# Fitting an antibody to a ParE-like toxin

A glutamine near the start of the target chain offers hydrogen bonds from both its side chain and its backbone. It lies on a strand of a ParE-like toxin domain protein from a type II bacterial toxin-antitoxin system, in a site that also includes helices and a loop.

Target sequence: MKIYQSRIFENKIKKFLKQEKGILDKEIKRIIENPFVGEEKKGDLRGVYIHKFKIKTIQYLLSYRMINNGLELIMIGPHENYYRDLKSYLKRR

Starting antibody Fv: VH: EVQLVESGGGLVQPGGSLRLSCAASGFDFDDYSMNWVRQAPGKGLEWVGQINSELLSGTTHYAESVKGRFTISRDDSKNSLYLQMNSLKTEDTAVYYCARDPARIDEDYMYWGQGTTVTVSS VL: DIVMTQTPLSLSVTPGQPASISCKSSQSGKPQPNKGNINWVLQKPGQSPQRLIYEASKRDSGVPDRFSGSGSGTDFTLKISRVEAEDVGVYYCMQDFFFYTFGQGTKLEIK

Modelled complex:
Amino acid sequence: MKIYQSRIFENKIKKFLKQEKGILDKEIKRIIENPFVGEEKKGDLRGVYIHKFKIKTIQYLLSYRMINNGLELIMIGPHENYYRDLKSYLKRR
Amino acid sequence: EVQLVESGGGLVQPGGSLRLSCAASGFDFDDYSMNWVRQAPGKGLEWVGQINSELLSGTTHYAESVKGRFTISRDDSKNSLYLQMNSLKTEDTAVYYCARDPARIDEDYMYWGQGTTVTVSS
Amino acid sequence: DIVMTQTPLSLSVTPGQPASISCKSSQSGKPQPNKGNINWVLQKPGQSPQRLIYEASKRDSGVPDRFSGSGSGTDFTLKISRVEAEDVGVYYCMQDFFFYTFGQGTKLEIK
């Protein structure tokens, strides 16, 4: 399965510490093995899935979608303002 | 400008070893998965292996024909991709290309290097 | 294992005439590549390979519109509406669902 990532996803993960990237890698592998592990959103975000996981005490949300030739990783971040920022990003692009 | 330049090819005897390099420029190398593809004289293209980007911890995958003999690695600080070839056989004689996978759905496309020639013969 | 089978393996075409190349993916009970994973690659004489078509039917930037791709399921086709001298080379279908798998190649020549 081909894996794509958005520019904002790439830029965000570059700021992750090595240990945090290790946790992220495991969670991405879970999505690759079963893309339905996340919750599919409705309305403006229809077709977008959210996978939630923790790094230490902080819950992170990872949005992704299935596309014709693979999987796109869209946005990762903590819960605060996440869905507003995700909707805004997808509307702009 | 995206550029991929392979080097390190040459003549080697069966059972020998050779290390190929692919120097990358013009893009953020650590964002991309990279492939090795080879072409034996007068033959078609054959995938050799892949190394994932840093996102997937640089995991590697290999064609069955090279498993256990070839090792793909990368050094993101040097923007370089490597192919270590051990226990070489005459059937490994080929032009070796490095190729960059697309990383984004709309803006990227596949790039290939010019190739480097490996000849395995007595 | 995924196998990509091309027909014909060689093709000799009068300039200005159409050309068509077929590619079929394997049916060994493994997941099949869909059209989103089908690419067409051209290798001109003495050059590196370059992708022409991705997602079965989308042209890469700079590819003339006389090239078109189509297909679904396990059957895919590359068409050249009017062959020109610059189109000579070897055409490969390629799937990228499970890494890369190339067809055998189709050598296109001018009569």

Every structure and every effect on binding described here comes from computation, not from measurement. Antibody residues carry H: or L: for the heavy or light chain and are numbered sequentially along each, while target residues have no prefix. Each variant is made from, and compared with, the best design so far, called the incumbent.

## Variant 1

What do H:Ala103→Met and L:Glu55→Ser do together?

Result: The variant is predicted to bind far worse. In CDR-H3, H:Ala103 forms a backbone-to-backbone hydrogen bond with Gln5, while L:Glu55 in CDR-L2 only grazes Asn68 and Asn69. Methionine may crowd the backbone pairing, but no reliable pose emerges to show it.

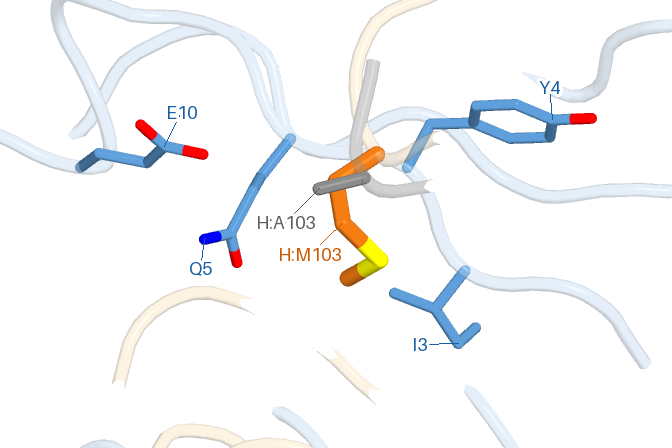
H:Ala103→Met, with the old side chain gray, the new one orange, and target residues Ile3, Tyr4, Gln5 and Glu10 blue. Dashes in these pictures mark polar contacts in a single prediction; the text counts only contacts that most of the models share.

## Variant 2

How does H:Arg104→Glu in CDR-H3 fare?

Result: It is predicted to destabilize the complex greatly. The arginine forms a salt bridge with Glu10 and rests against Arg7 despite their shared charge. The new arrangement is uncertain, but glutamate would presumably repel Glu10.

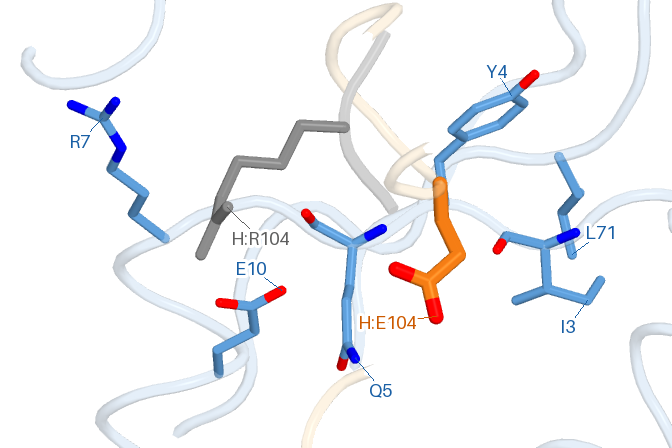
H:Arg104→Glu overlaid on the incumbent's pose, near Gln5, Arg7 and Glu10.

## Variant 3

What follows from H:Glu107→Asp, also in CDR-H3?

Result: The variant scores below the incumbent. The glutamate forms a salt bridge with Arg7. Aspartate keeps the charge but is one carbon shorter and may struggle to reach, though its placement is unresolved.

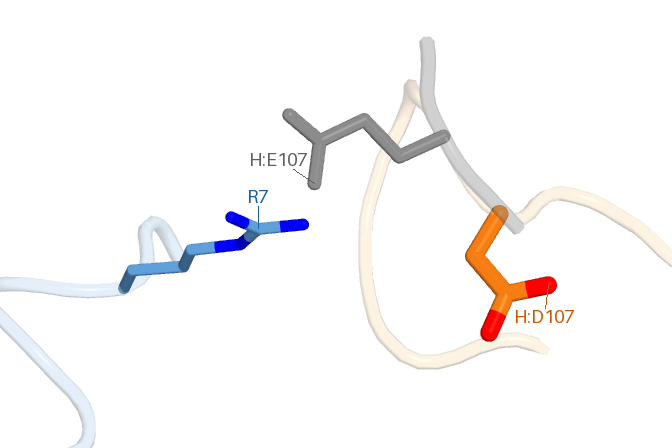
H:Glu107→Asp beside Arg7.

## Variant 4

What is the effect of H:Ser53→Lys in CDR-H2?

Result: The variant is predicted to bind better and becomes the incumbent. Serine hardly reaches Gln5, whereas lysine lies against it and hydrogen-bonds to both Gln5 and the Ile3 backbone. H:Asp31 also gains a backbone hydrogen bond to Gln5. Lysine's length probably brings a donor within range of the strand.

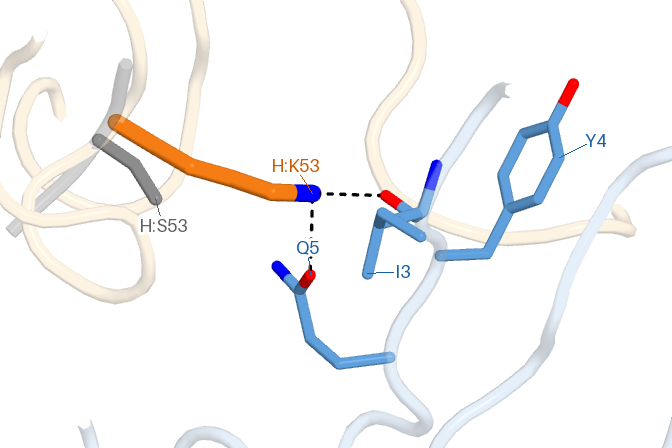
H:Ser53→Lys beside Ile3, Tyr4 and Gln5.

## Variant 5

And H:Lys53→Tyr at the same position?

Result: This is predicted to bind far more weakly, and no dependable pose is found. A rigid ring probably cannot follow the flexible lysine's path to Ile3 and Gln5.

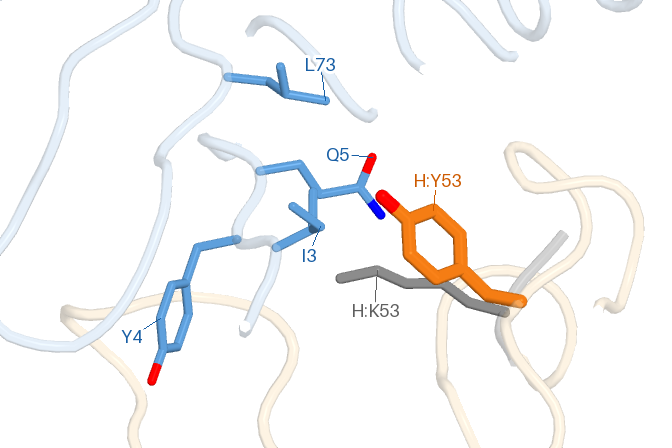
H:Lys53→Tyr with Ile3, Gln5 and Leu73.

## Variant 6

What happens with H:Ala103→Gly and L:Gly36→Ala?

Result: The pair scores far below the incumbent. Glycine may loosen the backbone that pairs with Gln5, while L:Gly36 in CDR-L1 has only a glancing contact with Asn68 to lose. The variant cannot be placed reliably, and either edit could contribute.

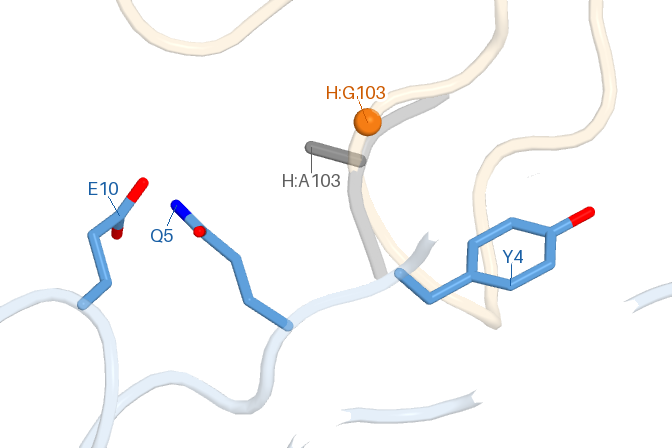
H:Ala103→Gly near Tyr4, Gln5 and Glu10.

## Variant 7

How do H:Leu55→Gln and L:Gly36→Ser compare with the incumbent?

Result: Together they are predicted to bind far worse. H:Leu55 in CDR-H2 nestles against Gln5, Phe9, Ile28 and Leu73, whereas L:Gly36 just brushes Asn68. A polar amide plausibly suits the leucine's largely hydrophobic patch poorly, although the pose is uncertain and neither edit is tested alone.

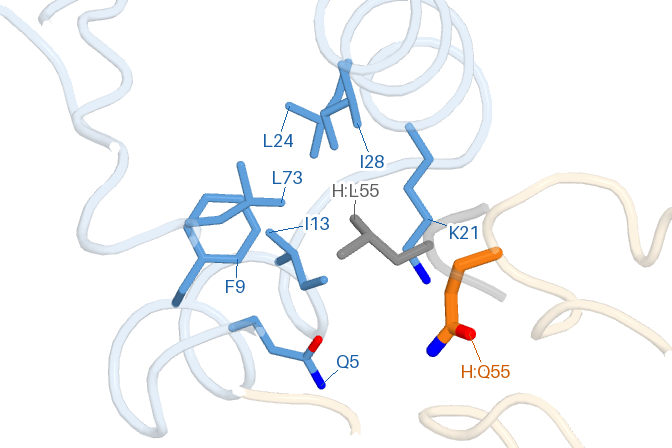
H:Leu55→Gln overlaid on the incumbent's pose, among Gln5, Phe9, Ile28 and Leu73.

## Variant 8

What comes of H:Asp30→Ser with H:Ala103→Ile?

Result: They are predicted to destabilize the complex severely. In CDR-H1, H:Ser30 gives up a marginal contact with Lys14. H:Ile103 keeps the backbone bond to Gln5, but H:Asp31 loses its own, H:Leu56 leaves Ile3, and H:Leu55 trades Leu73 for Leu24. This suggests that the neighbouring loops sit less well.

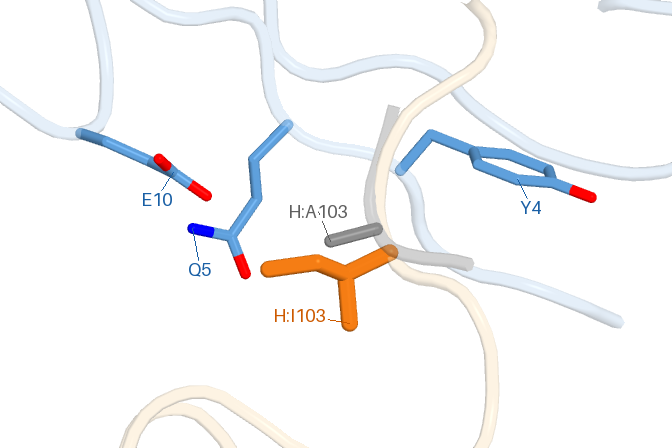
H:Ala103→Ile beside Tyr4, Gln5 and Glu10.

## Variant 9

What if H:Ala103→Ile comes with H:Ile105→Pro?

Result: The variant scores far below the incumbent and has no trustworthy pose. H:Ile105 normally lies against Tyr4, Ile67 and Glu72. Proline could reduce that packing and bend CDR-H3, while bulk at H:103 could strain the fit against Gln5.

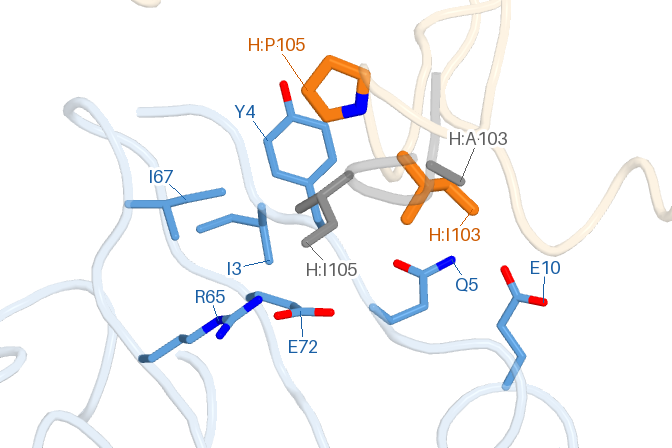
H:Ile105→Pro and H:Ala103→Ile overlaid on the incumbent's pose, near Tyr4, Gln5, Ile67 and Glu72.

## Variant 10

How about H:Ala103→Leu with H:Ile105→Tyr?

Result: The combination is predicted to bind far more weakly. Both side chains grow where CDR-H3 meets Tyr4, Gln5 and Ile67. Crowding is a reasonable guess, but the new contacts cannot be established.

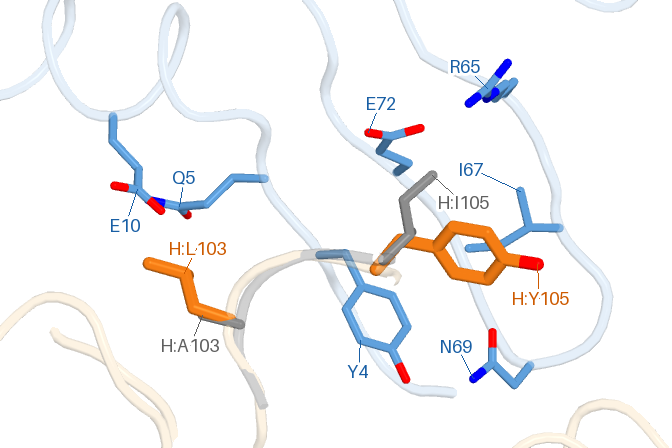
H:Ile105→Tyr and H:Ala103→Leu with Tyr4, Gln5, Ile67 and Glu72.

## Variant 11

What does H:Arg104→Thr do?

Result: It is predicted to bind worse. Threonine still touches Arg7 and removes the like-charge pairing, but the Glu10 salt bridge goes. So do the contact of H:Leu55 with Phe9 and the backbone bond of L:Phe97 to Met1. Attraction to Glu10 seems to outweigh repulsion from Arg7.

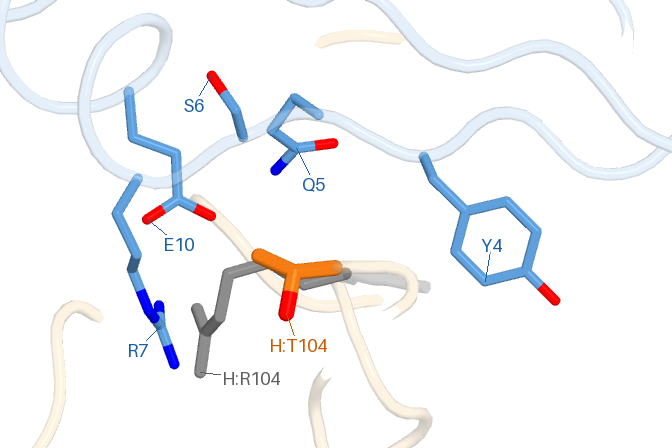
H:Arg104→Thr near Gln5, Arg7 and Glu10.

## Variant 12

Where do H:Asp31→Tyr and L:Phe97→Met lead?

Result: They are predicted to stabilize the complex, and both carry forward. In CDR-H1, aspartate bridges to Lys14 but sits near the like-charged Glu10. Tyrosine instead spreads over Glu10, Ile13 and Lys14, hydrogen-bonds to the Glu10 backbone and keeps the bond to Gln5. In CDR-L3, methionine retains the backbone bond to Met1 but leaves Asn69, which L:Glu55 now contacts. H:Ser57 loses its hydrogen bond to Asp25. Better coverage of the helix may explain the gain, though the edits are not separated.

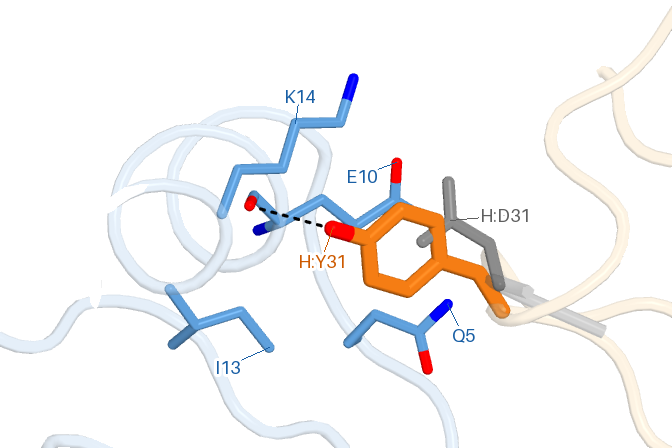
H:Asp31→Tyr with Gln5, Glu10, Ile13 and Lys14.

## Variant 13

How does the design respond to H:Leu55→Ser and H:Ser57→Pro?

Result: It scores far below the incumbent. H:Ser55 hydrogen-bonds to Gln5 and touches Ile13, but abandons Phe9, Ile28 and Leu73. Proline meets Asp25, Ile28 and Lys29, where serine only skims Asp25. Other losses include the H:Tyr31 hydrogen bond to Glu10 and the H:Ile105 contact with Glu72. The new contacts apparently cannot offset lost packing or a stiffer loop.

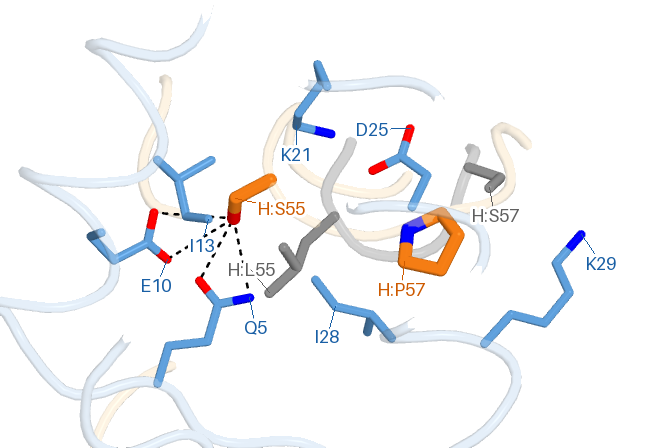
H:Leu55→Ser and H:Ser57→Pro near Gln5, Ile13, Asp25, Ile28 and Lys29.

## Variant 14

What is the effect of H:Arg104→Asn with L:Asp96→Ala?

Result: The variant is predicted to bind more weakly. The Glu10 salt bridge becomes a hydrogen bond, and CDR-L3 loses its salt bridge to Lys2. The antibody shifts, pairing H:Asp28 and H:Asp30 with Lys21, but bringing H:Asp30 near Asp25 and pulling H:Tyr31 off Glu10. Either lost bridge could be responsible.

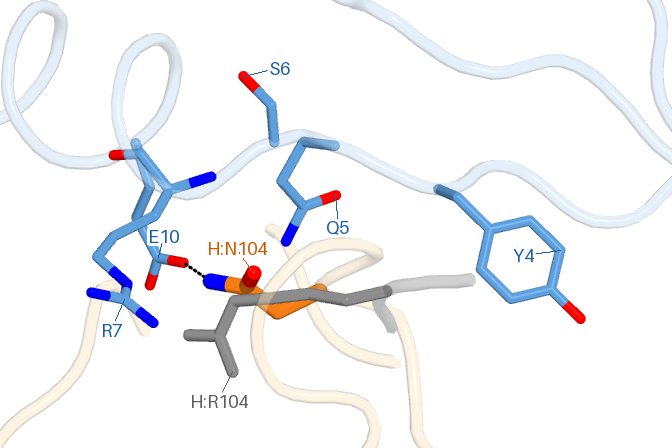
H:Arg104→Asn beside Gln5, Arg7 and Glu10.

## Variant 15

What happens with H:Tyr109→Glu and L:Gly36→Tyr?

Result: The variant is predicted to bind more tightly and replaces the incumbent. Where glycine scarcely meets Asn68 and Asn69, tyrosine rests on both and adds a backbone hydrogen bond to Asn69. H:Ser57 gains a hydrogen bond to Lys29, while L:Glu55 leaves Asn69 and L:Met97 loses its bond to Met1. H:109 in CDR-H3 makes no consistent target contact before or after, so the new ring is the likelier cause, but an indirect effect remains possible.

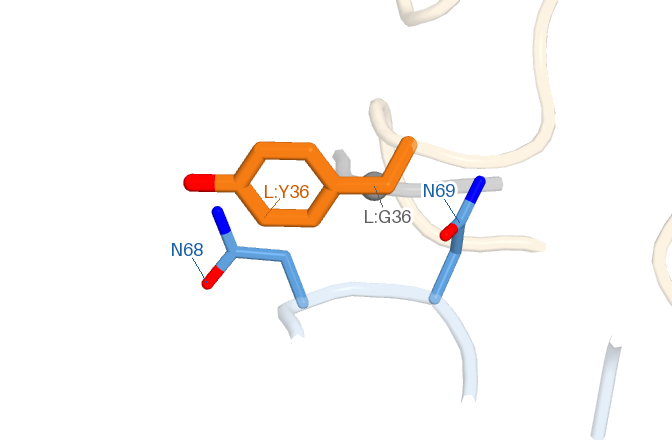
L:Gly36→Tyr beside Asn68 and Asn69.

## Variant 16

How do H:Tyr31→Arg and H:Leu56→Arg fare?

Result: The pair is predicted to bind far worse, with no credible pose. The edits remove the ring covering Glu10, Ile13 and Lys14 and the leucine touching Ile3. Positive charge may be unwelcome beside Lys14, against the hydrophobic Ile3, or both.

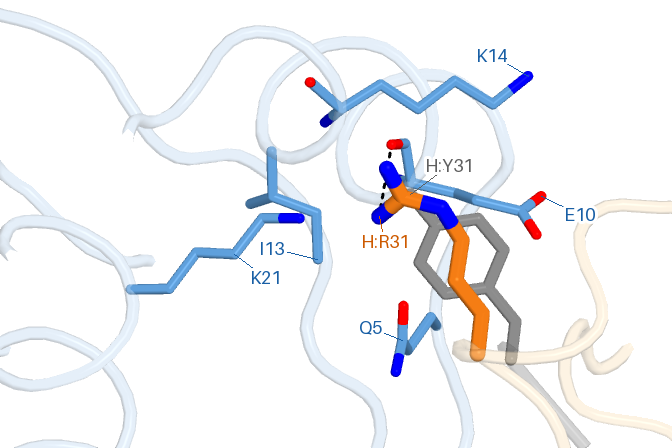
H:Tyr31→Arg with Glu10, Ile13, Lys14 and Lys21.

## Which design ranks highest?

Variant 15 is the overall best and scores far above the start. It carries H:Asp31→Tyr, H:Ser53→Lys, H:Tyr109→Glu, L:Gly36→Tyr and L:Phe97→Met.

Final sequence: VH: EVQLVESGGGLVQPGGSLRLSCAASGFDFDYYSMNWVRQAPGKGLEWVGQINKELLSGTTHYAESVKGRFTISRDDSKNSLYLQMNSLKTEDTAVYYCARDPARIDEDEMYWGQGTTVTVSS VL: DIVMTQTPLSLSVTPGQPASISCKSSQSGKPQPNKYNINWVLQKPGQSPQRLIYEASKRDSGVPDRFSGSGSGTDFTLKISRVEAEDVGVYYCMQDMFFYTFGQGTKLEIK

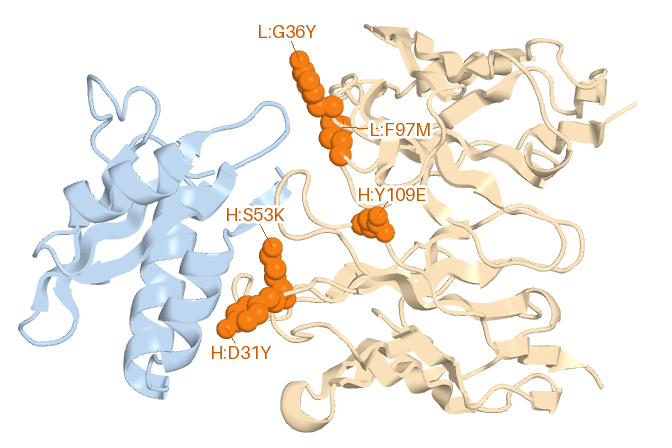
The whole final complex, with the target pale blue, the binder pale orange, and side chains that differ from the start as orange spheres.

## What does this target want from a binder?

The predictions favor hydrogen bonds to the Ile3–Gln5 strand, flanked by matched charges and hydrophobic packing. Single edits give the clearest preferences: a long, flexible lysine at H:53 for the strand, arginine at H:104 for Glu10, and glutamate over aspartate at H:107 for Arg7.

Paired edits point more tentatively to alanine at H:103 for the Gln5 backbone pairing, aliphatic side chains at H:55, H:56 and H:105, and aspartate at L:96 for Lys2. They also support tyrosines at H:31, over the helix, and L:36, on the asparagine loop.

The same predictions argue against bulk or glycine at H:103, tyrosine at H:53, polar replacements for the CDR-H2 leucines, and removing or reversing the charge at H:104.